# Side-chain requirements of a minibinder for a Rhizopus CSN8/PSMD8/EIF3K domain-containing protein

A surface that mixes charged and hydrophobic side chains poses a chemical problem: a binder must cover the nonpolar groups without burying the charges unpaired. The largely helical site on this CSN8/PSMD8/EIF3K domain-containing protein from Rhizopus was such a surface. All structures and binding effects described here were model predictions, not experimental findings.

Target sequence: MSTVYPIYLASCLLKDDIQSARYIRKRIKSQGLHTTEIDAIWSVIVAYIQKSYSNMYSCIDNYSWSDLMQVLVGRIKENMRNQMLILIPNVYTSIELNQAAEFFGLQENELLPELMNRGWKYDANTKILCPMKPGSFNSSLTNDYQISKLADIVIQLEKF

Starting minibinder, 76 residues: SRREAWAESMRIRRFTARGRTFYLPEALLRNGIYQYIPLSLIEQRPGESDAEARARVARIIDANIDYYIDFLEDLQ

The predicted pose of the binder on its target:
Amino acid sequence: MSTVYPIYLASCLLKDDIQSARYIRKRIKSQGLHTTEIDAIWSVIVAYIQKSYSNMYSCIDNYSWSDLMQVLVGRIKENMRNQMLILIPNVYTSIELNQAAEFFGLQENELLPELMNRGWKYDANTKILCPMKPGSFNSSLTNDYQISKLADIVIQLEKF
Amino acid sequence: SRREAWAESMRIRRFTARGRTFYLPEALLRNGIYQYIPLSLIEQRPGESDAEARARVARIIDANIDYYIDFLEDLQ
């Protein structure tokens, strides 16, 4: 019973279903069923909602998950990195490598080869990346989904 | 009151993306971070002034304030 709630919460996050995650969290609280693993995945979900991505990666990396949960949180990290591969080129003409490392939750030496293999340009003297835009960026308007994702990035920029 | 305290913690942020103007309601959490409210971005309508758009957003916030408080409290 308590062992399935972390799995259910992680699954909600993987589906981007924050309302179901909130419902399950409220039910856990009302029944007094929380465990340290439930609290750990909830902290990941809260960091995601707050758009604090470096904190989200830290919450994942700083807890010893059960075997199945380790697979699920690994997929949560992968999904976030895939989103960043799309969003960063749409927001930045250039970005510092250390800042990009925070968005991807990877060390600079792990990240740089992956980005350069995807066509991103890197100036080792300035440590600045120039992202490769995925195809053509919209001419005058993006769809509402892309505008919502740009708003998420704008929110993160203002925290700097 | 608790409801009034939350209402006073809220603000409406304006920004422009791709030549379009949007409004984003946010609330100040106890940790000092502004959390956006789970309301879709509200776009300024053609012919709508900034003051008119903010008033429209404020009415949407007021109409749904209990839901937004519940959301924000889940994060604290």

At the start, binder helix 3 paired D70 and D74 with target R22 and K26, and set F71 and L75 against target I49. Binder strand residues R13, F15, F22 and L24 lay along the target helix bearing I147, A151 and I155.

## 1. Candidate I33S

For this binder, I33S was predicted to be roughly binding-neutral. Neither isoleucine nor serine at this loop position made a steady target contact, which probably explained the tolerance. Binder R18 and L41 gained contacts with target L141 and S148, respectively, without evident benefit. The starting design remained the running best.

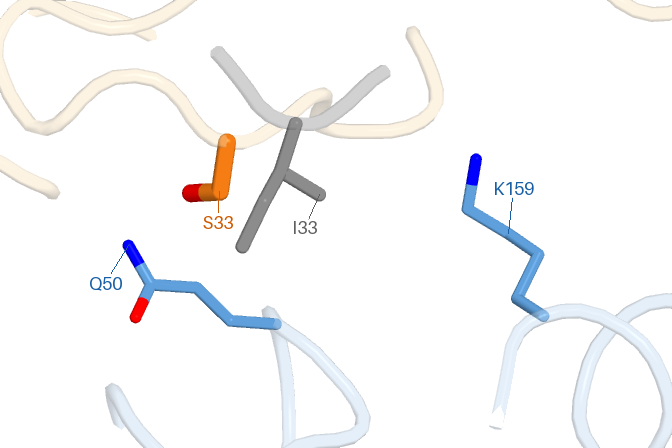
Binder edit I33S, with the old side chain in gray, the new one in orange and target Q50 and K159 in blue. The close-ups each come from a single predicted structure, whose polar contacts are dashed; the text counts only contacts that most of the models share.

## 2. Candidate A17L

A17L was a predicted improvement on the running best. Alanine in strand 1 had no steady target contact, whereas leucine reached target L150. The longer side chain plausibly buried more hydrophobic surface, outweighing the lost packing between binder R13 and target E158. The edit was carried forward.

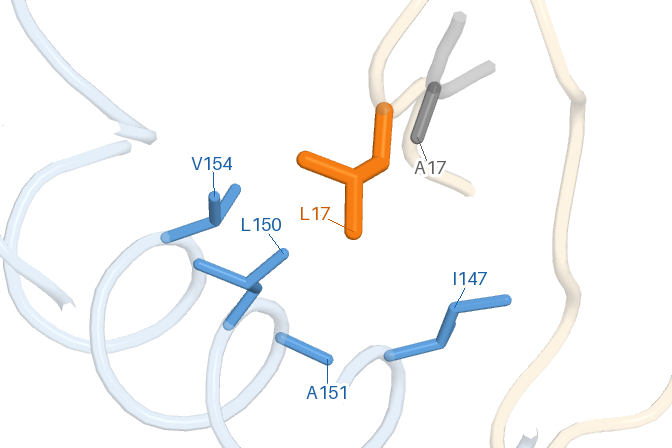
Binder edit A17L with target I147, L150, A151 and V154.

## 3. Candidate D70P

With D70P, computed binding deteriorated sharply versus the running best. The helix 3 aspartate had formed salt bridges with target R22 and K26, and the variant could not be placed reliably. Proline removes the charge and disrupts helical hydrogen bonding, so both effects may have contributed. The edit was discarded.

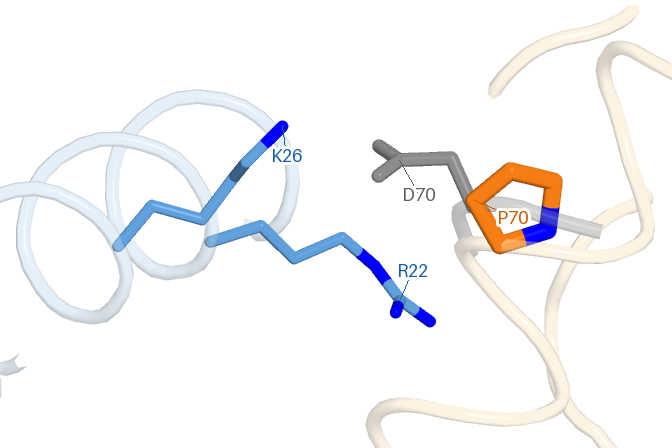
Binder edit D70P with target R22 and K26.

## 4. Candidate L75P

L75P in the binder greatly weakened predicted binding. Leucine near the end of helix 3 had rested against target V46 and I49, but no dependable complex emerged with proline. Lost hydrophobic reach and a distorted backbone were both plausible causes. Leucine was retained.

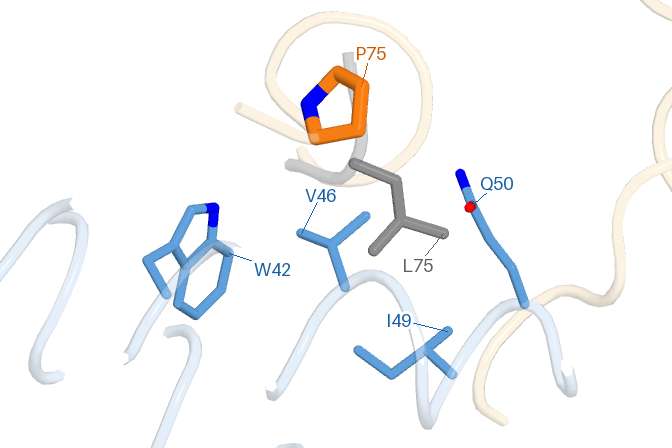
Binder edit L75P with target W42, V46, I49 and Q50.

## 5. Candidate F71M

F71M lowered the expected affinity for the target. Phenylalanine in helix 3 had lain against target R22 and I49, while methionine kept only R22. A flat, rigid ring apparently spanned the arginine and isoleucine better than a flexible chain. The edit was not kept.

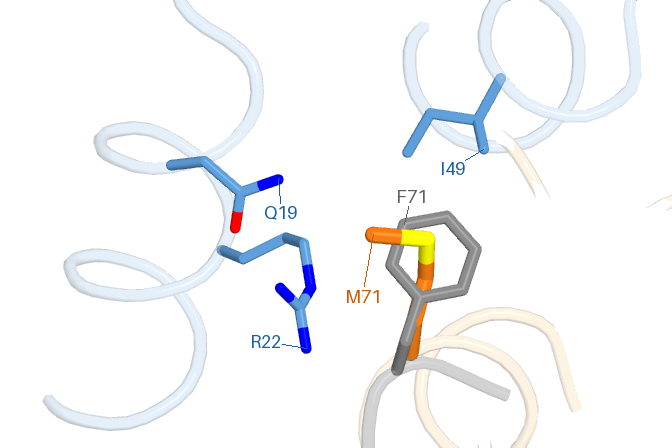
Binder edit F71M with target Q19, R22 and I49.

## 6. Candidate L75M

For this binder, L75M hindered modelled binding. Methionine in helix 3 preserved the contact with target I49 but exchanged V46 for W42. Hydrophobicity alone therefore seemed insufficient, and branched leucine probably fitted the patch more closely. The running best was unchanged.

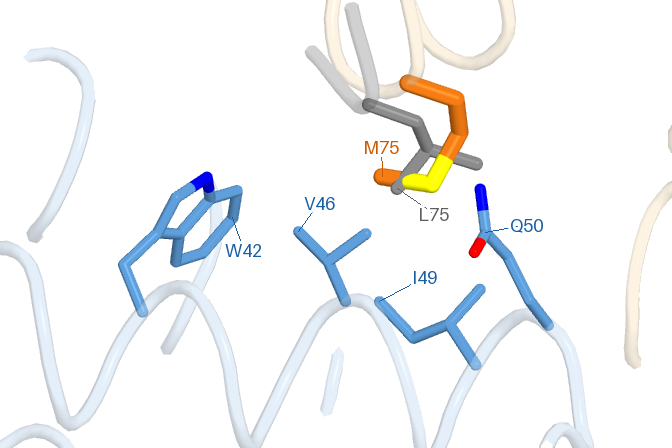
Binder edit L75M with target W42, V46, I49 and Q50.

## 7. Candidate F71W

F71W was a predicted regression from the running best. Tryptophan maintained the helix 3 contacts with target R22 and I49 and added I18 and Q19, so lost contacts could not explain the result. Taken with F71M, it suggested a preference for the size and shape of phenylalanine, which was retained.

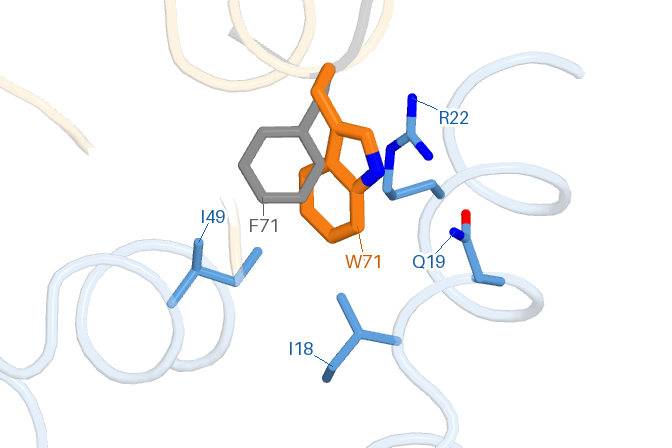
Binder edit F71W with target I18, Q19, R22 and I49.

## 8. Candidate Y67Q

With Y67Q, computed binding held about steady. Tyrosine in helix 3 had hydrogen-bonded to target Q19, whereas glutamine found no lasting partner. That bond apparently contributed little, as is common when water can substitute. The edit was not adopted.

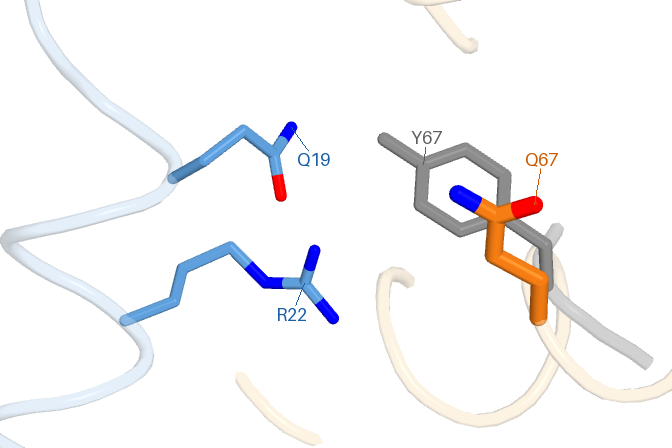
Binder edit Y67Q with target Q19 and R22.

## 9. Candidate D70H

D70H in the binder severely weakened predicted binding. The salt bridges from helix 3 to target R22 and K26 gave way to a marginal contact with R22. Histidine is mostly neutral and far more compatible with a helix than proline, so this result pointed more directly to a need for negative charge. Aspartate stayed.

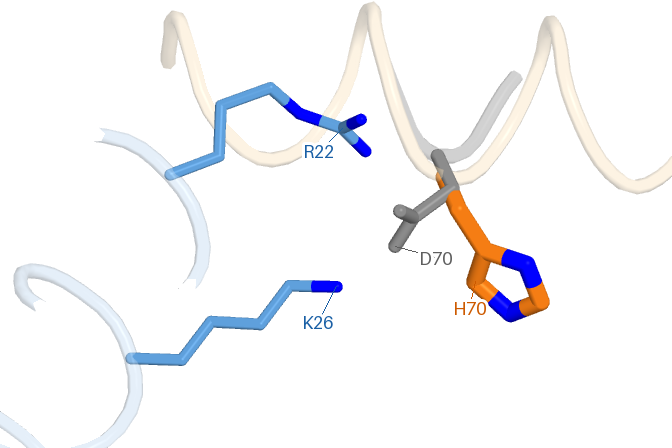
Binder edit D70H with target R22 and K26.

## 10. Candidate Q35I, Y36E, F71Y, D74W

Together, Q35I, Y36E, F71Y and D74W greatly reduced expected affinity. In the binder loop, Q35 had hydrogen-bonded to the backbone of target I49, while Y36 had contacted target K51 and I155 and bonded to D152. In helix 3, F71 had met target R22 and I49, and D74 had paired with target R22 and K26.

The variant had no reliable placement. Removing the salt bridges was one plausible cause, but no edit was isolated, and all were discarded.

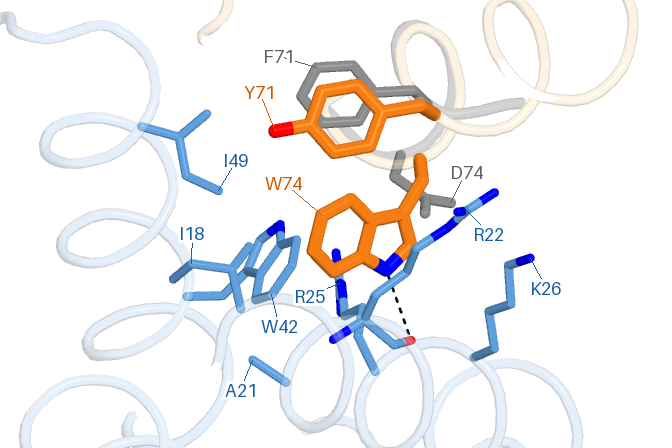
Binder edits D74W and F71Y with target residues including R22, K26, W42 and I49.

## 11. Candidate L29F

For this binder, L29F was essentially neutral in the predictions. Both side chains at this helix 2 position only grazed target Q50, so the ring probably had little surface to bury. Binder L17 gained a contact with target A151, but the running best stood.

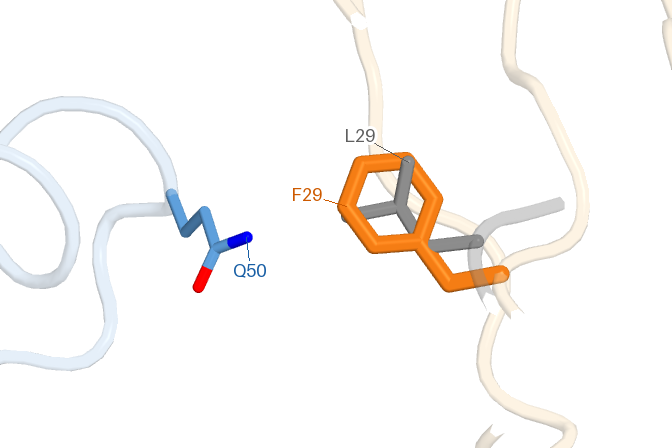
Binder edit L29F with target Q50.

## 12. Candidate F15K

F15K was a computed step back from the running best. Phenylalanine in strand 1 had covered target A151, and lysine lay against target I155 instead. Binder Y36 lost its contact with I155, while binder R20 and F22 gained target I147 and A151, respectively. A charged side chain likely suited this nonpolar helix face poorly. The edit was dropped.

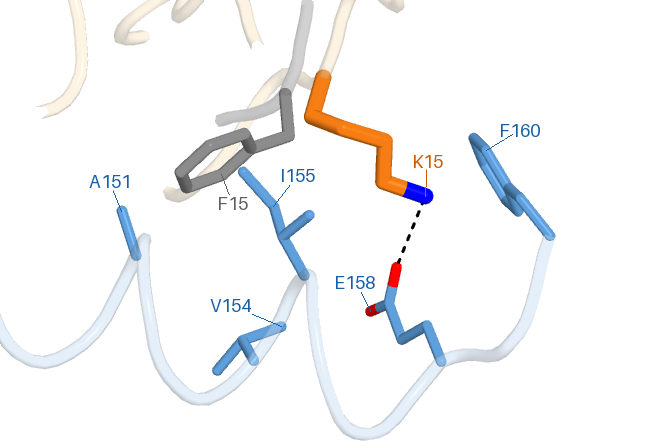
Binder edit F15K with target A151, V154, I155, E158 and F160.

## 13. Candidate L17D, L24Q, Q35M, D74N

With L17D, L24Q, Q35M and D74N, predicted binding deteriorated steeply. Binder strand residues L17 and L24, previously against target L150 and I155, became charged and polar, respectively. Loop residue Q35, which had bonded to the backbone of target I49, lost its amide, and D74 in helix 3 lost the charge facing target R22 and K26. Any of these could have mattered, and the new arrangement was too uncertain to interpret. None was kept.

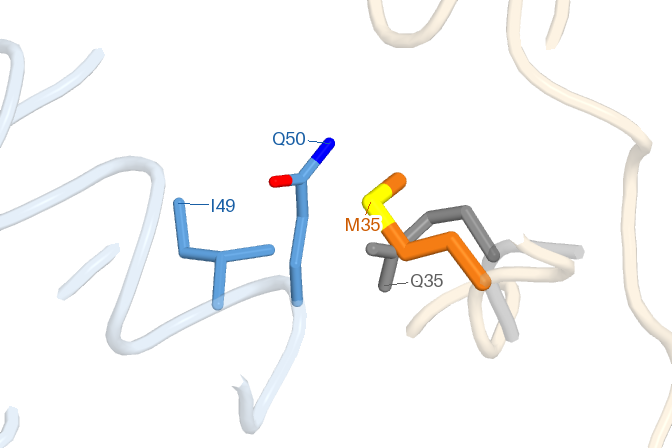
Binder edit Q35M, with the variant laid onto the earlier design's pose, beside target I49 and Q50.

## 14. Candidate R20E, F22V, Y67N, D74N

R20E, F22V, Y67N and D74N in the binder greatly weakened modelled binding. In strand 2, R20 had skimmed target T142 and I147, and F22 had rested on I147. In helix 3, Y67 had bonded to target Q19, and D74 had paired with target R22 and K26.

No trustworthy complex resulted, and the set was discarded. Every candidate lacking D74 had fared far worse, suggesting that its charge mattered, although other edits always accompanied its removal.

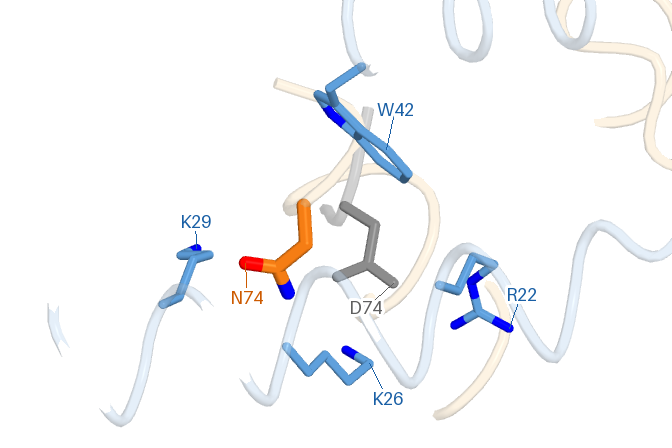
Binder edit D74N, with the variant laid onto the earlier design's pose, beside target R22, K26, K29 and W42.

## 15. Candidate L24V, Y36D, L41F, L75W

The combination of L24V, Y36D, L41F and L75W lowered expected affinity. The binder shifted, with position 24 in strand 2 losing target I155 and loop position 41 losing target I147 and A151. Loop position 36 left target K51, D152 and I155 for Q19. In helix 3, W75 kept target V46 and I49 and added I18, R22, W42 and I45.

This broader footprint apparently did not offset the losses elsewhere, though individual effects were inseparable. The edits were not carried forward.

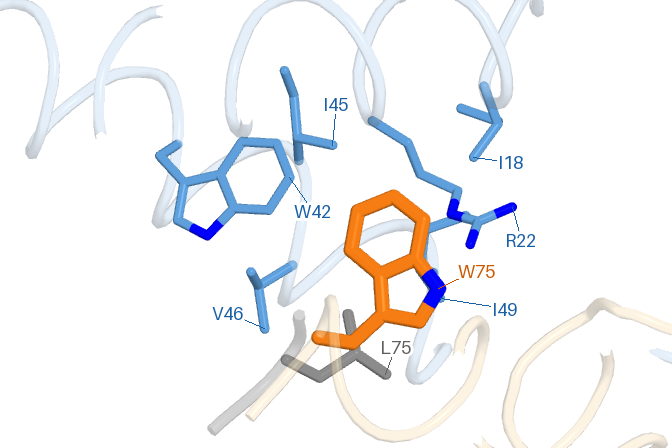
Binder edit L75W with target I18, R22, W42, I45, V46 and I49.

## 16. Candidate R13Y, R30E, A58Q, I65L

For this binder, R13Y, R30E, A58Q and I65L together helped predicted binding greatly. Arginine in strand 1 had hydrogen-bonded to the backbone of target I155 and E158, whereas Y13 only brushed E158. In helix 2, E30 made a faint contact with target Q50, where arginine had made no steady one. Positions 58 and 65 in helix 3 lacked steady target contacts before and after.

The binder shifted, so that its L17 reached target V154, its L29 met target I155 and its N31 hydrogen-bonded to target Q50. Binder F15 and L24 lost their contacts with target A151 and I155. The edited residues' own contacts did not explain the gain, which may have come from this repositioning. No single edit could be credited, and all were carried forward.

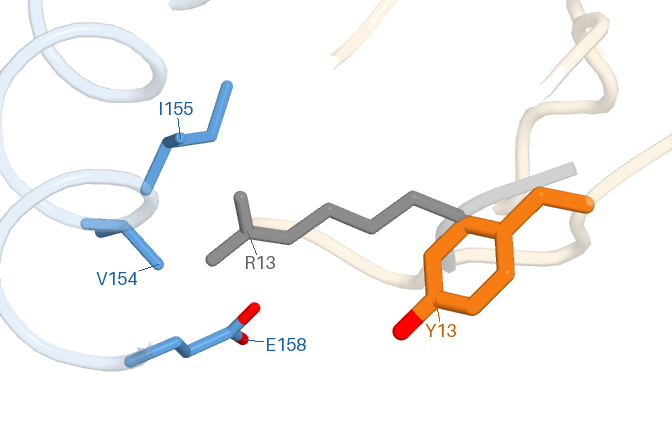
Binder edit R13Y with target V154, I155 and E158.

## Final design and target preferences

The best design combined R13Y, A17L, R30E, A58Q and I65L, and was predicted to bind far better than the start.

Final sequence: SRREAWAESMRIYRFTLRGRTFYLPEALLENGIYQYIPLSLIEQRPGESDAEARARVQRIIDANLDYYIDFLEDLQ

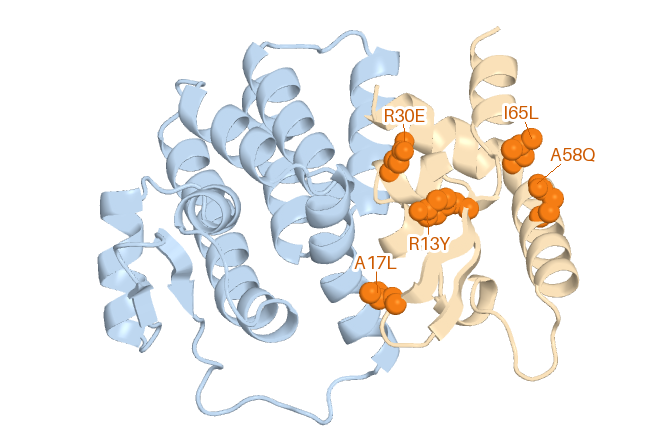
The final complex, with the target in pale blue, the binder in pale orange and side chains differing from the start as orange spheres.

On binder helix 3, the predictions favored acidic side chains at positions 70 and 74, opposite target R22 and K26, with single-edit evidence only for 70. Beside them, phenylalanine at 71 and leucine at 75 were preferred around target I49.

Along the target helix from I147 to I155, the predictions favored nonpolar coverage, most clearly by leucine at binder position 17. Binder F22, L29, Y34 and L39 also covered this face in the final model, while binder N31 and Q35 supplied hydrogen bonds around target Q50. The individual value of those contacts was not established.

The predictions argued against proline at binder positions 70 and 75, removal of the helix 3 salt bridges, methionine at 71 or 75, tryptophan at 71 and, in the earlier pose, lysine at 15. Overall, they favored matched charge and closely fitting hydrophobic side chains over added bulk.